User: What is the target?

Model: It is a YdeI/OmpD-associated family protein from Flavobacteriaceae, possibly a single domain of it. The site is largely helical, with neighbouring strands and loops, and mixes hydrophobic and charged side chains.

User: Here is the target: MNAIQEAYFERDTDWFDWLVKNHNKEKGVYLIFYKLETNIPTMRWEEAVKVALCFGWIDSKVQSLGDGKRRQYFCQRNPKSSWSAINKK

And the starting nanobody: QVQLQESGGGLVQPGGSLRLSCAASGDTSKIQIVGWYRQAPGHQRELVAVKLDPDREYYTESVKGRFTISRDNARKMVYLQMNSLKPEDTAVYYCNALALYLPDDGSSTNAYWGQGTQVTVSS

How do they meet?

Model: Numbering runs sequentially along each chain, with no antibody scheme. The binder's CDR2 faces target Asp12, Thr13, Phe16, Glu47, Lys50, Val51 and Cys54. CDR1 touches target Lys50, CDR3 reaches Lys50 and Leu53, and the framework also takes part. All structures and changes in binding here are predictions, not measurements.

User: Do the binder mutations V50I and R56K improve affinity?

Model: No, predicted affinity drops sharply. Binder Ile50 rests on target Cys54 as valine does. Lys56 keeps arginine's salt bridge to target Asp12 but loses the one to Glu47, and binder Gln44 and Leu98 lose contacts too. Lysine may bridge acids less well, though either mutation could be responsible.

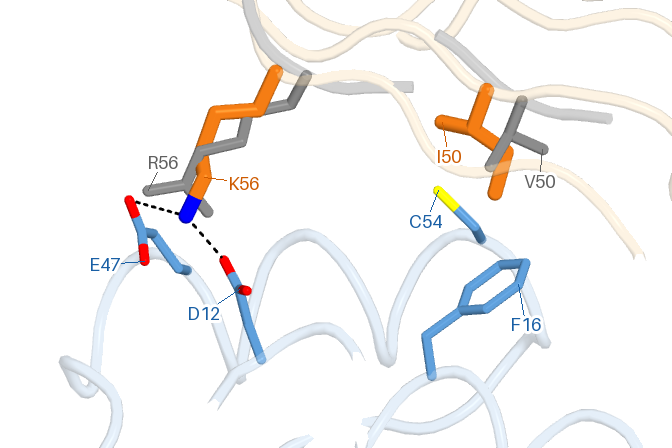
R56K and V50I near target Asp12, Phe16, Glu47 and Cys54, with old side chains gray, new ones orange and target residues blue. Dashes in these pictures mark polar contacts in a single prediction; only those that persist from model to model count as bonds in the text.

User: Would you keep or drop P54T with Y58F?

Model: Keep it; predicted binding improves, making this the working design. Binder Phe58 gives up tyrosine's hydrogen bond to target Asp12 but still lies against Asp12, Thr13, Phe16 and Val51, so the hydroxyl seems dispensable. Thr54 grazes target Lys50, where proline has no steady contact. The binder shifts: its Trp113 gains target Ile86, while its Arg56 and like-charged Asp53 both leave target Glu47.

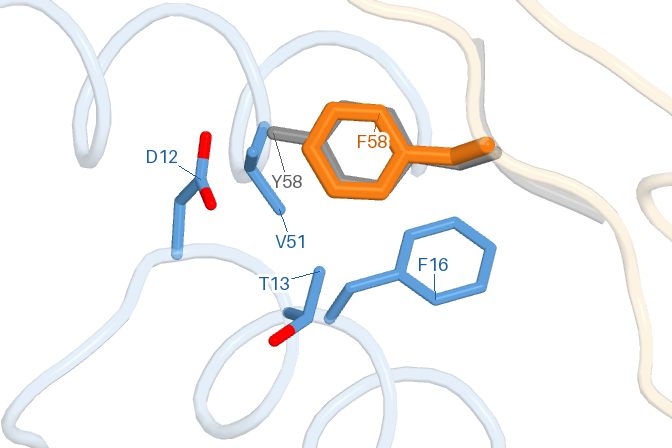
Y58F beside target Asp12, Thr13, Phe16 and Val51.

User: Does T54I, A99L and P103A together gain or lose affinity?

Model: Neither, by prediction, so the working design stands. Binder positions 54 and 103 lose faint contacts with target Lys50 and Arg77, and position 99 has no steady partner either way. Hydrophobic side chains presumably add little without a surface to cover.

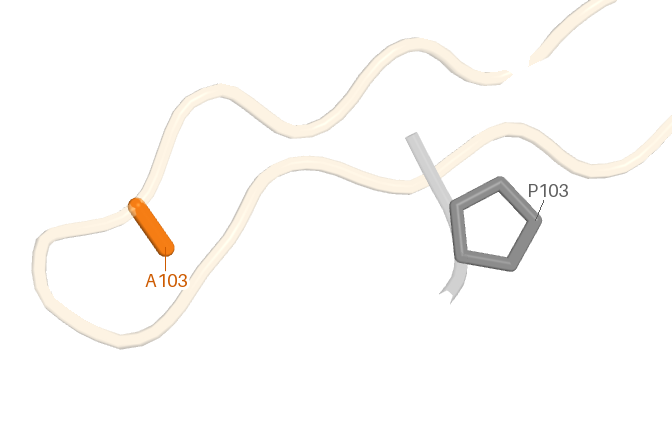
P103A, with the old binder overlaid on the new pose.

User: Do Q32L, R56F, L100I and N110D improve affinity?

Model: No, predicted affinity falls steeply, and no reliable binding arrangement emerges. Phenylalanine cannot make binder Arg56's salt bridge to target Asp12, which is a plausible cause. However, binder Leu100, which covers target Val49, Lys50 and Leu53, changes too, as do two peripheral residues.

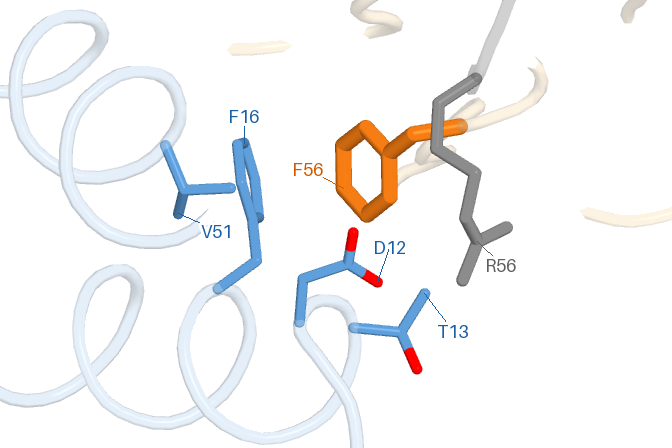
R56F near target Asp12, Thr13, Phe16 and Val51.

User: Keep or drop L52Q, F58W and N110I?

Model: Drop it; predicted binding suffers badly, and the binder's placement is uncertain. Glutamine puts a polar group where binder Leu52 leans on target Lys50, and tryptophan may crowd the patch under binder Phe58. The replaced Asn110 only skims the target.

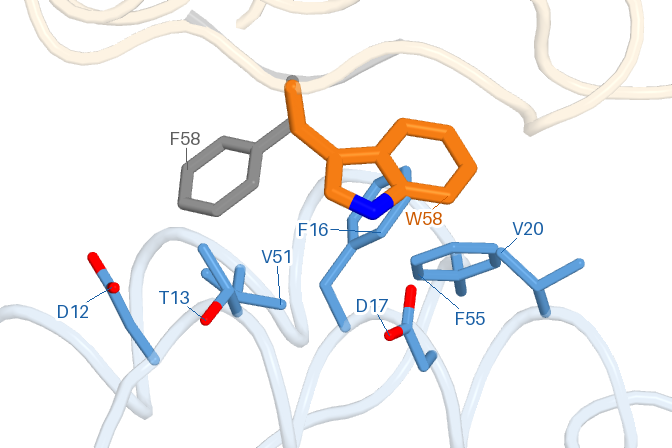
F58W overlaid on the earlier pose, near target Thr13, Phe16, Val51 and Phe55.

User: Is affinity gained or lost with I33R, R56V, Y101W and L102F?

Model: Much is lost in the prediction, with no trustworthy pose. Binder Ile33 sits against target Lys50 and Cys54, so arginine there might be repelled by the lysine. Val56 also removes the charge paired with target Asp12. Binder Tyr101 and Leu102 have no steady contacts to lose.

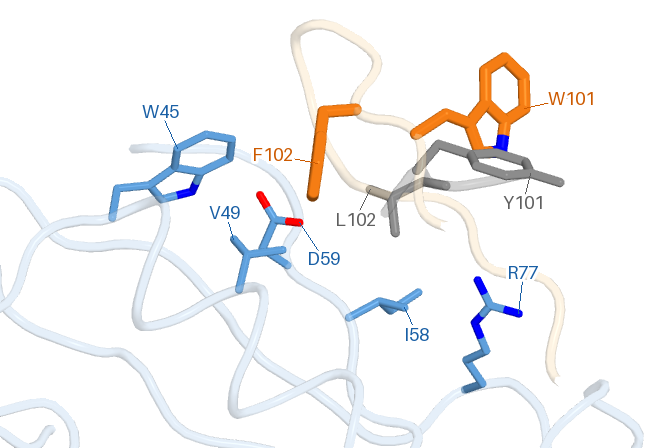
L102F and Y101W overlaid on the earlier pose, near target Trp45, Val49, Ile58 and Arg77.

User: Do R56G, Y101N, L102Y and P103A raise affinity?

Model: No, predicted affinity drops. None of the new residues holds the target steadily. The binder's salt bridge from position 56 to target Asp12 disappears, and its Leu100 slips off target Lys50. A new bridge from binder Lys64 to target Asp17 apparently cannot compensate.

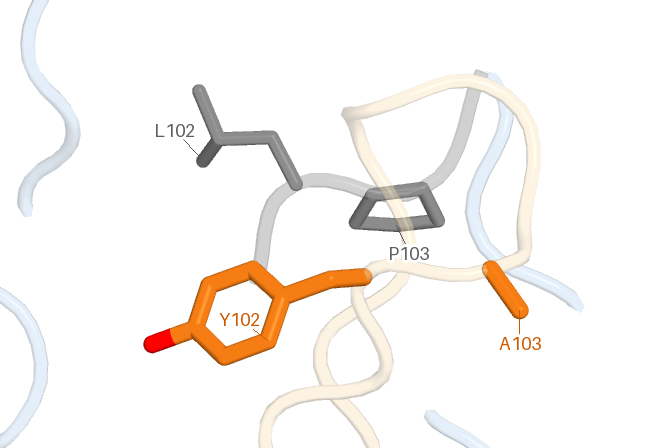
L102Y and P103A, with the old binder overlaid on the new pose.

User: Would you keep F58R with P103K?

Model: Either way; predicted binding barely moves, so the working design stays. Binder Arg58 pairs with target Asp12 and still covers Thr13 and Phe16, but leaves Val51. Lys103 brushes target Trp45 rather than Arg77. Binder Arg56 regains target Glu47 while binder Asp53 loses target Lys50, so gains and losses may cancel.

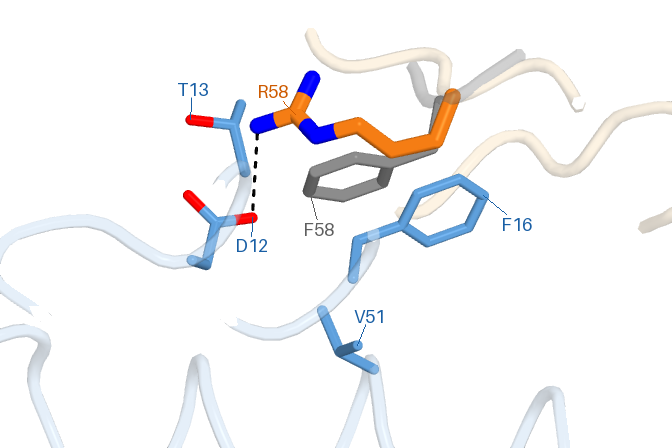
F58R beside target Asp12, Thr13, Phe16 and Val51.

User: Does R56Y with P103E gain or lose affinity?

Model: It loses heavily in the prediction, and no dependable pose forms. Binder Pro103 hardly meets the target, whereas Tyr56 forfeits the salt bridge to target Asp12. Every design replacing Arg56 so far fares worse, which suggests arginine matters, although it never changes alone.

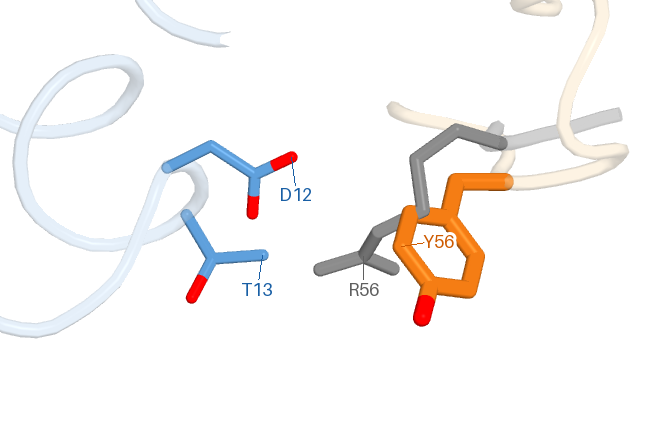
R56Y near target Asp12 and Thr13.

User: Do I33Q, D53Y and T109Y improve affinity?

Model: No, computed affinity declines. Binder Tyr109 reaches target Leu53, Ile58 and Trp83, where threonine only grazes Ser82. Gln33 hydrogen-bonds to the backbone of target Lys50 but leaves Cys54, and Tyr53 abandons aspartate's salt bridge to that lysine. These losses may outweigh the added packing.

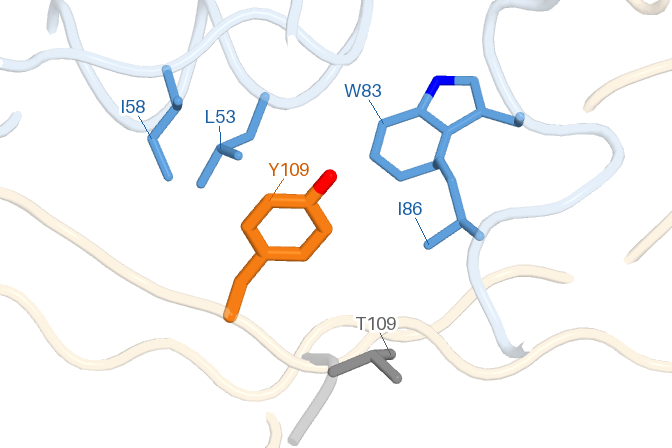
T109Y near target Leu53, Ile58, Trp83 and Ile86, with the old binder overlaid on the new pose.

User: Keep or drop V50F, D53E, L100W and A111I?

Model: Drop it; predicted binding is far weaker, with no credible placement. Every mutation adds size. Binder Val50 and Leu100 already lie against the target helix bearing Lys50, Leu53 and Cys54, so crowding is possible. Glu53 lengthens the side chain paired with target Lys50, while the replaced Ala111 is peripheral.

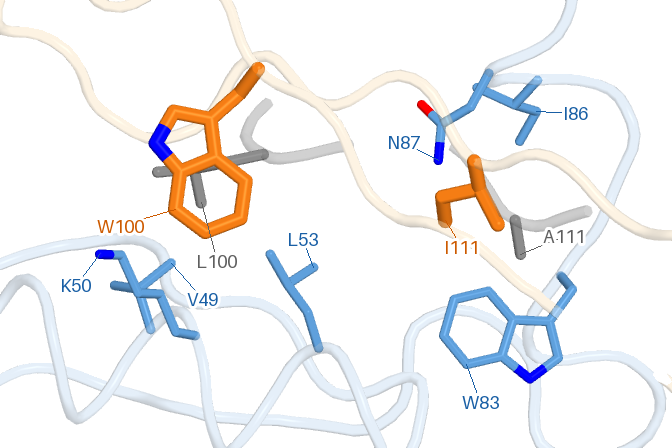
L100W and A111I near target Val49, Lys50, Leu53, Trp83 and Ile86.

User: Do A99I, L102F and N110D gain or lose affinity?

Model: Neither is predicted, and they are not carried forward. Binder positions 99 and 102 stay without steady partners, and Asp110 loses asparagine's light touch on target Arg77 and Ser82. A new backbone hydrogen bond from binder Ser107 to target Arg77 brings no evident benefit.

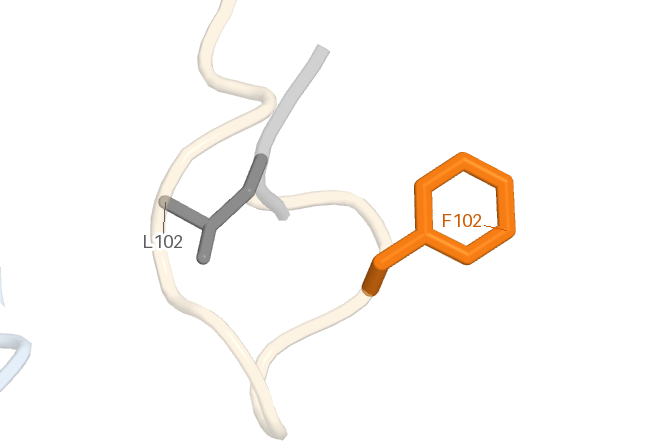
L102F, with the old binder overlaid on the new pose.

User: Do F58L and L100I improve affinity?

Model: No, predicted affinity is steady, leaving the working design unchanged. Binder Leu58 retains target Thr13 and Phe16 but loses Asp12 and Val51. Ile100 retains target Leu53 but loses Val49 and Lys50. The surviving contacts may be the more important ones.

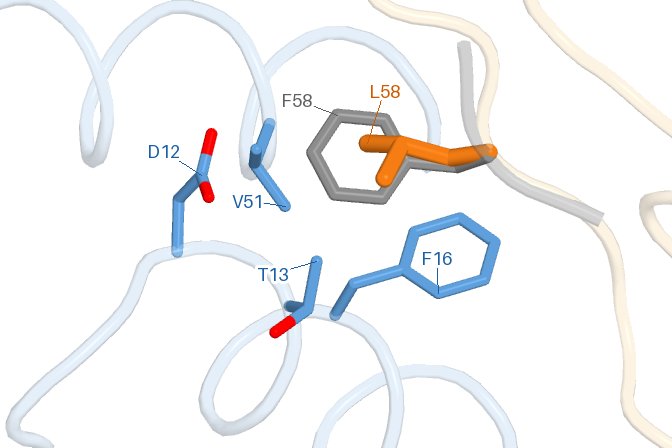
F58L beside target Asp12, Thr13, Phe16 and Val51.

User: Would you keep L98D, T109N and N110D?

Model: Either way; modelled binding holds level, so they are set aside. Binder Asp98 mostly lets go of target Leu53, Asn109 moves onto it, and Asp110 has no steady partner. Binder Ile33 also reaches that leucine, and binder Leu102 finds target Trp45, perhaps offsetting the loss.

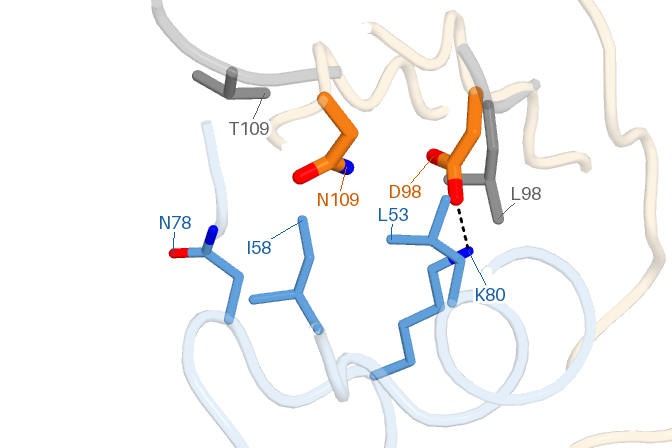
T109N and L98D near target Leu53, Ile58, Asn78 and Lys80, with the old binder overlaid on the new pose.

User: Is affinity gained or lost with D53T, F58Y, Y59V and L98S?

Model: A large loss is predicted, and the pose is unresolved. Binder Thr53 cannot form a salt bridge with target Lys50, Ser98 offers little to target Leu53, and Val59 replaces a tyrosine that skims target Phe16. Tyr58 restores the starting residue. Several small losses may add up.

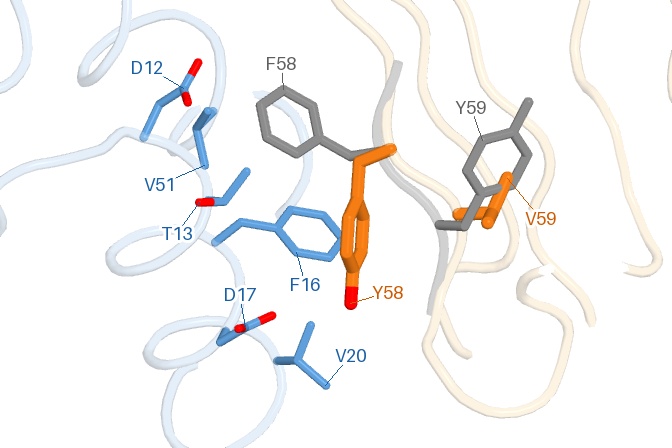
F58Y and Y59V overlaid on the earlier pose, near target Asp12, Thr13, Phe16 and Val51.

User: Do L52F, L100I, P103R and T109A improve affinity?

Model: Yes, predicted affinity improves, and this becomes the working design. Binder Phe52 extends leucine's contact with target Lys50 to Val51 and Cys54. Ala109 settles on target Leu53, Ile100 keeps Lys50 and Leu53, and Arg103 grazes Trp45. As the pose shifts, binder Leu102 meets target Trp45 and Val49, and binder Arg45 meets target Trp83. Broader packing probably outweighs losing the salt bridge from binder Asp53, though no single mutation can be credited.

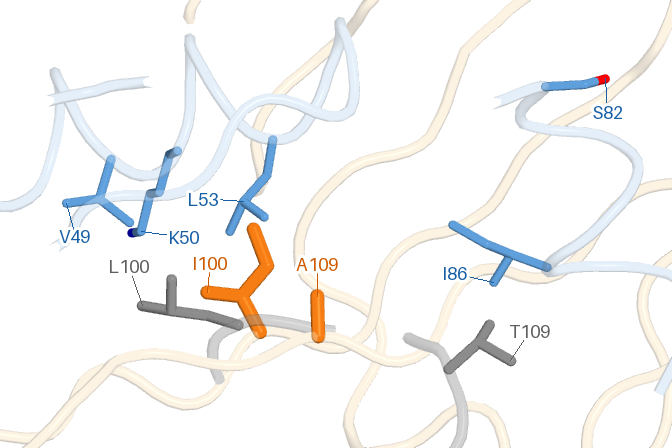
L100I and T109A near target Val49, Lys50, Leu53, Ser82 and Ile86.

User: Keep or drop L98I, L102F and A111S?

Model: Keep it as the working design; predicted binding improves. Binder Phe102 covers target Trp45, Glu46 and Val49, like leucine, and adds Lys50. Earlier designs with L102F show no gain, so any benefit may depend on the loop already lying here. Ile98 holds target Leu53 but leaves Cys54, and Ser111 remains peripheral. Binder Asp53 recovers its salt bridge, and binder Tyr94 and Ser107 gain target Ile86 and Ile58, respectively.

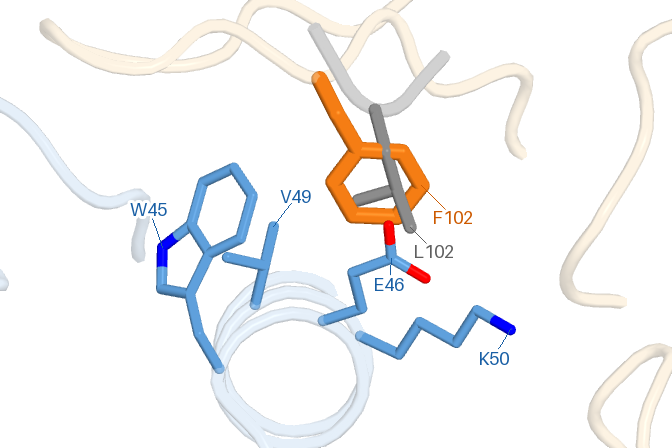
L102F against target Trp45, Glu46, Val49 and Lys50.

User: Does V50Y with I100W gain or lose affinity?

Model: It loses predicted affinity. Binder Tyr50 touches target Cys54 just as valine does. Trp100 spreads beyond target Lys50 and Leu53 to Trp45, Glu46 and Val49, but binder Phe102 loses Glu46, Val49 and Lys50. The rings seem to compete for one surface, and Tyr50 may also contribute.

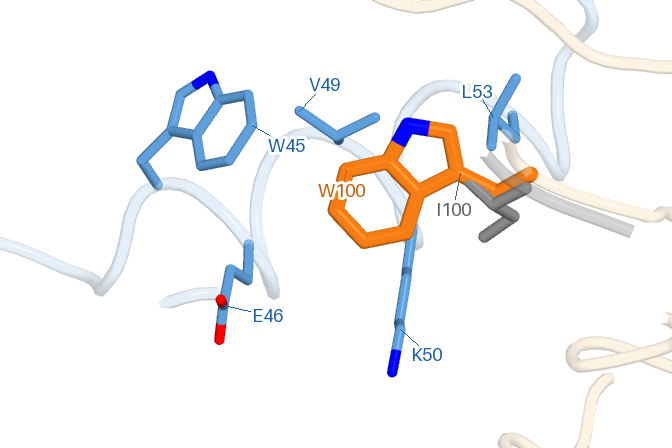
I100W against target Trp45, Glu46, Val49, Lys50 and Leu53.

User: Which design is best overall, and what does this target want?

Model: The best carries L52F, P54T, Y58F, L98I, L100I, L102F, P103R, T109A and A111S. Its predicted binding is far better than the start's, with a confidently modelled interface.

Its sequence is: QVQLQESGGGLVQPGGSLRLSCAASGDTSKIQIVGWYRQAPGHQRELVAVKFDTDREFYTESVKGRFTISRDNARKMVYLQMNSLKPEDTAVYYCNAIAIYFRDDGSSANSYWGQGTQVTVSS

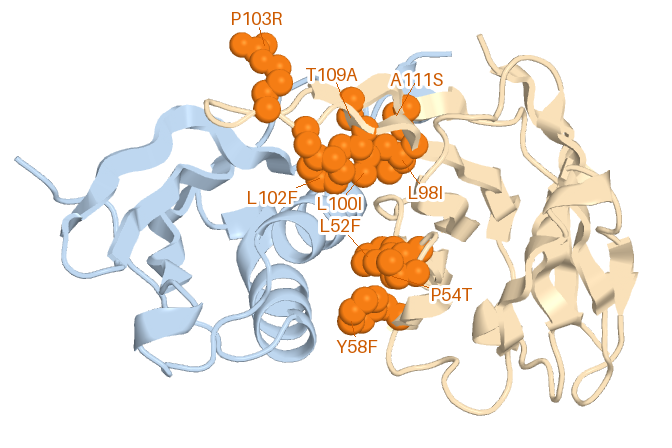
The final complex, with the target pale blue, the binder pale orange and changed side chains as orange spheres.

The predictions favor broad hydrophobic coverage of the target helix from Trp45 to Cys54. On the binder, that means phenylalanines at 52 and 102, medium aliphatic side chains at 33, 98 and 100, valine at 50 and alanine at 109. Binder Phe58 suits target Thr13 and Phe16, although leucine and arginine appear tolerable. Framework residues, including Tyr37, Arg45, Leu47 and Trp113, complete the interface.

Among charges, the predictions favor binder Arg56 opposite target Asp12 and, less strictly, binder Asp53 opposite target Lys50. They argue against replacing Arg56 or Ile33, enlarging Val50, or putting tryptophan at 58 or 100. Because mutations always come in groups, each preference remains an inference.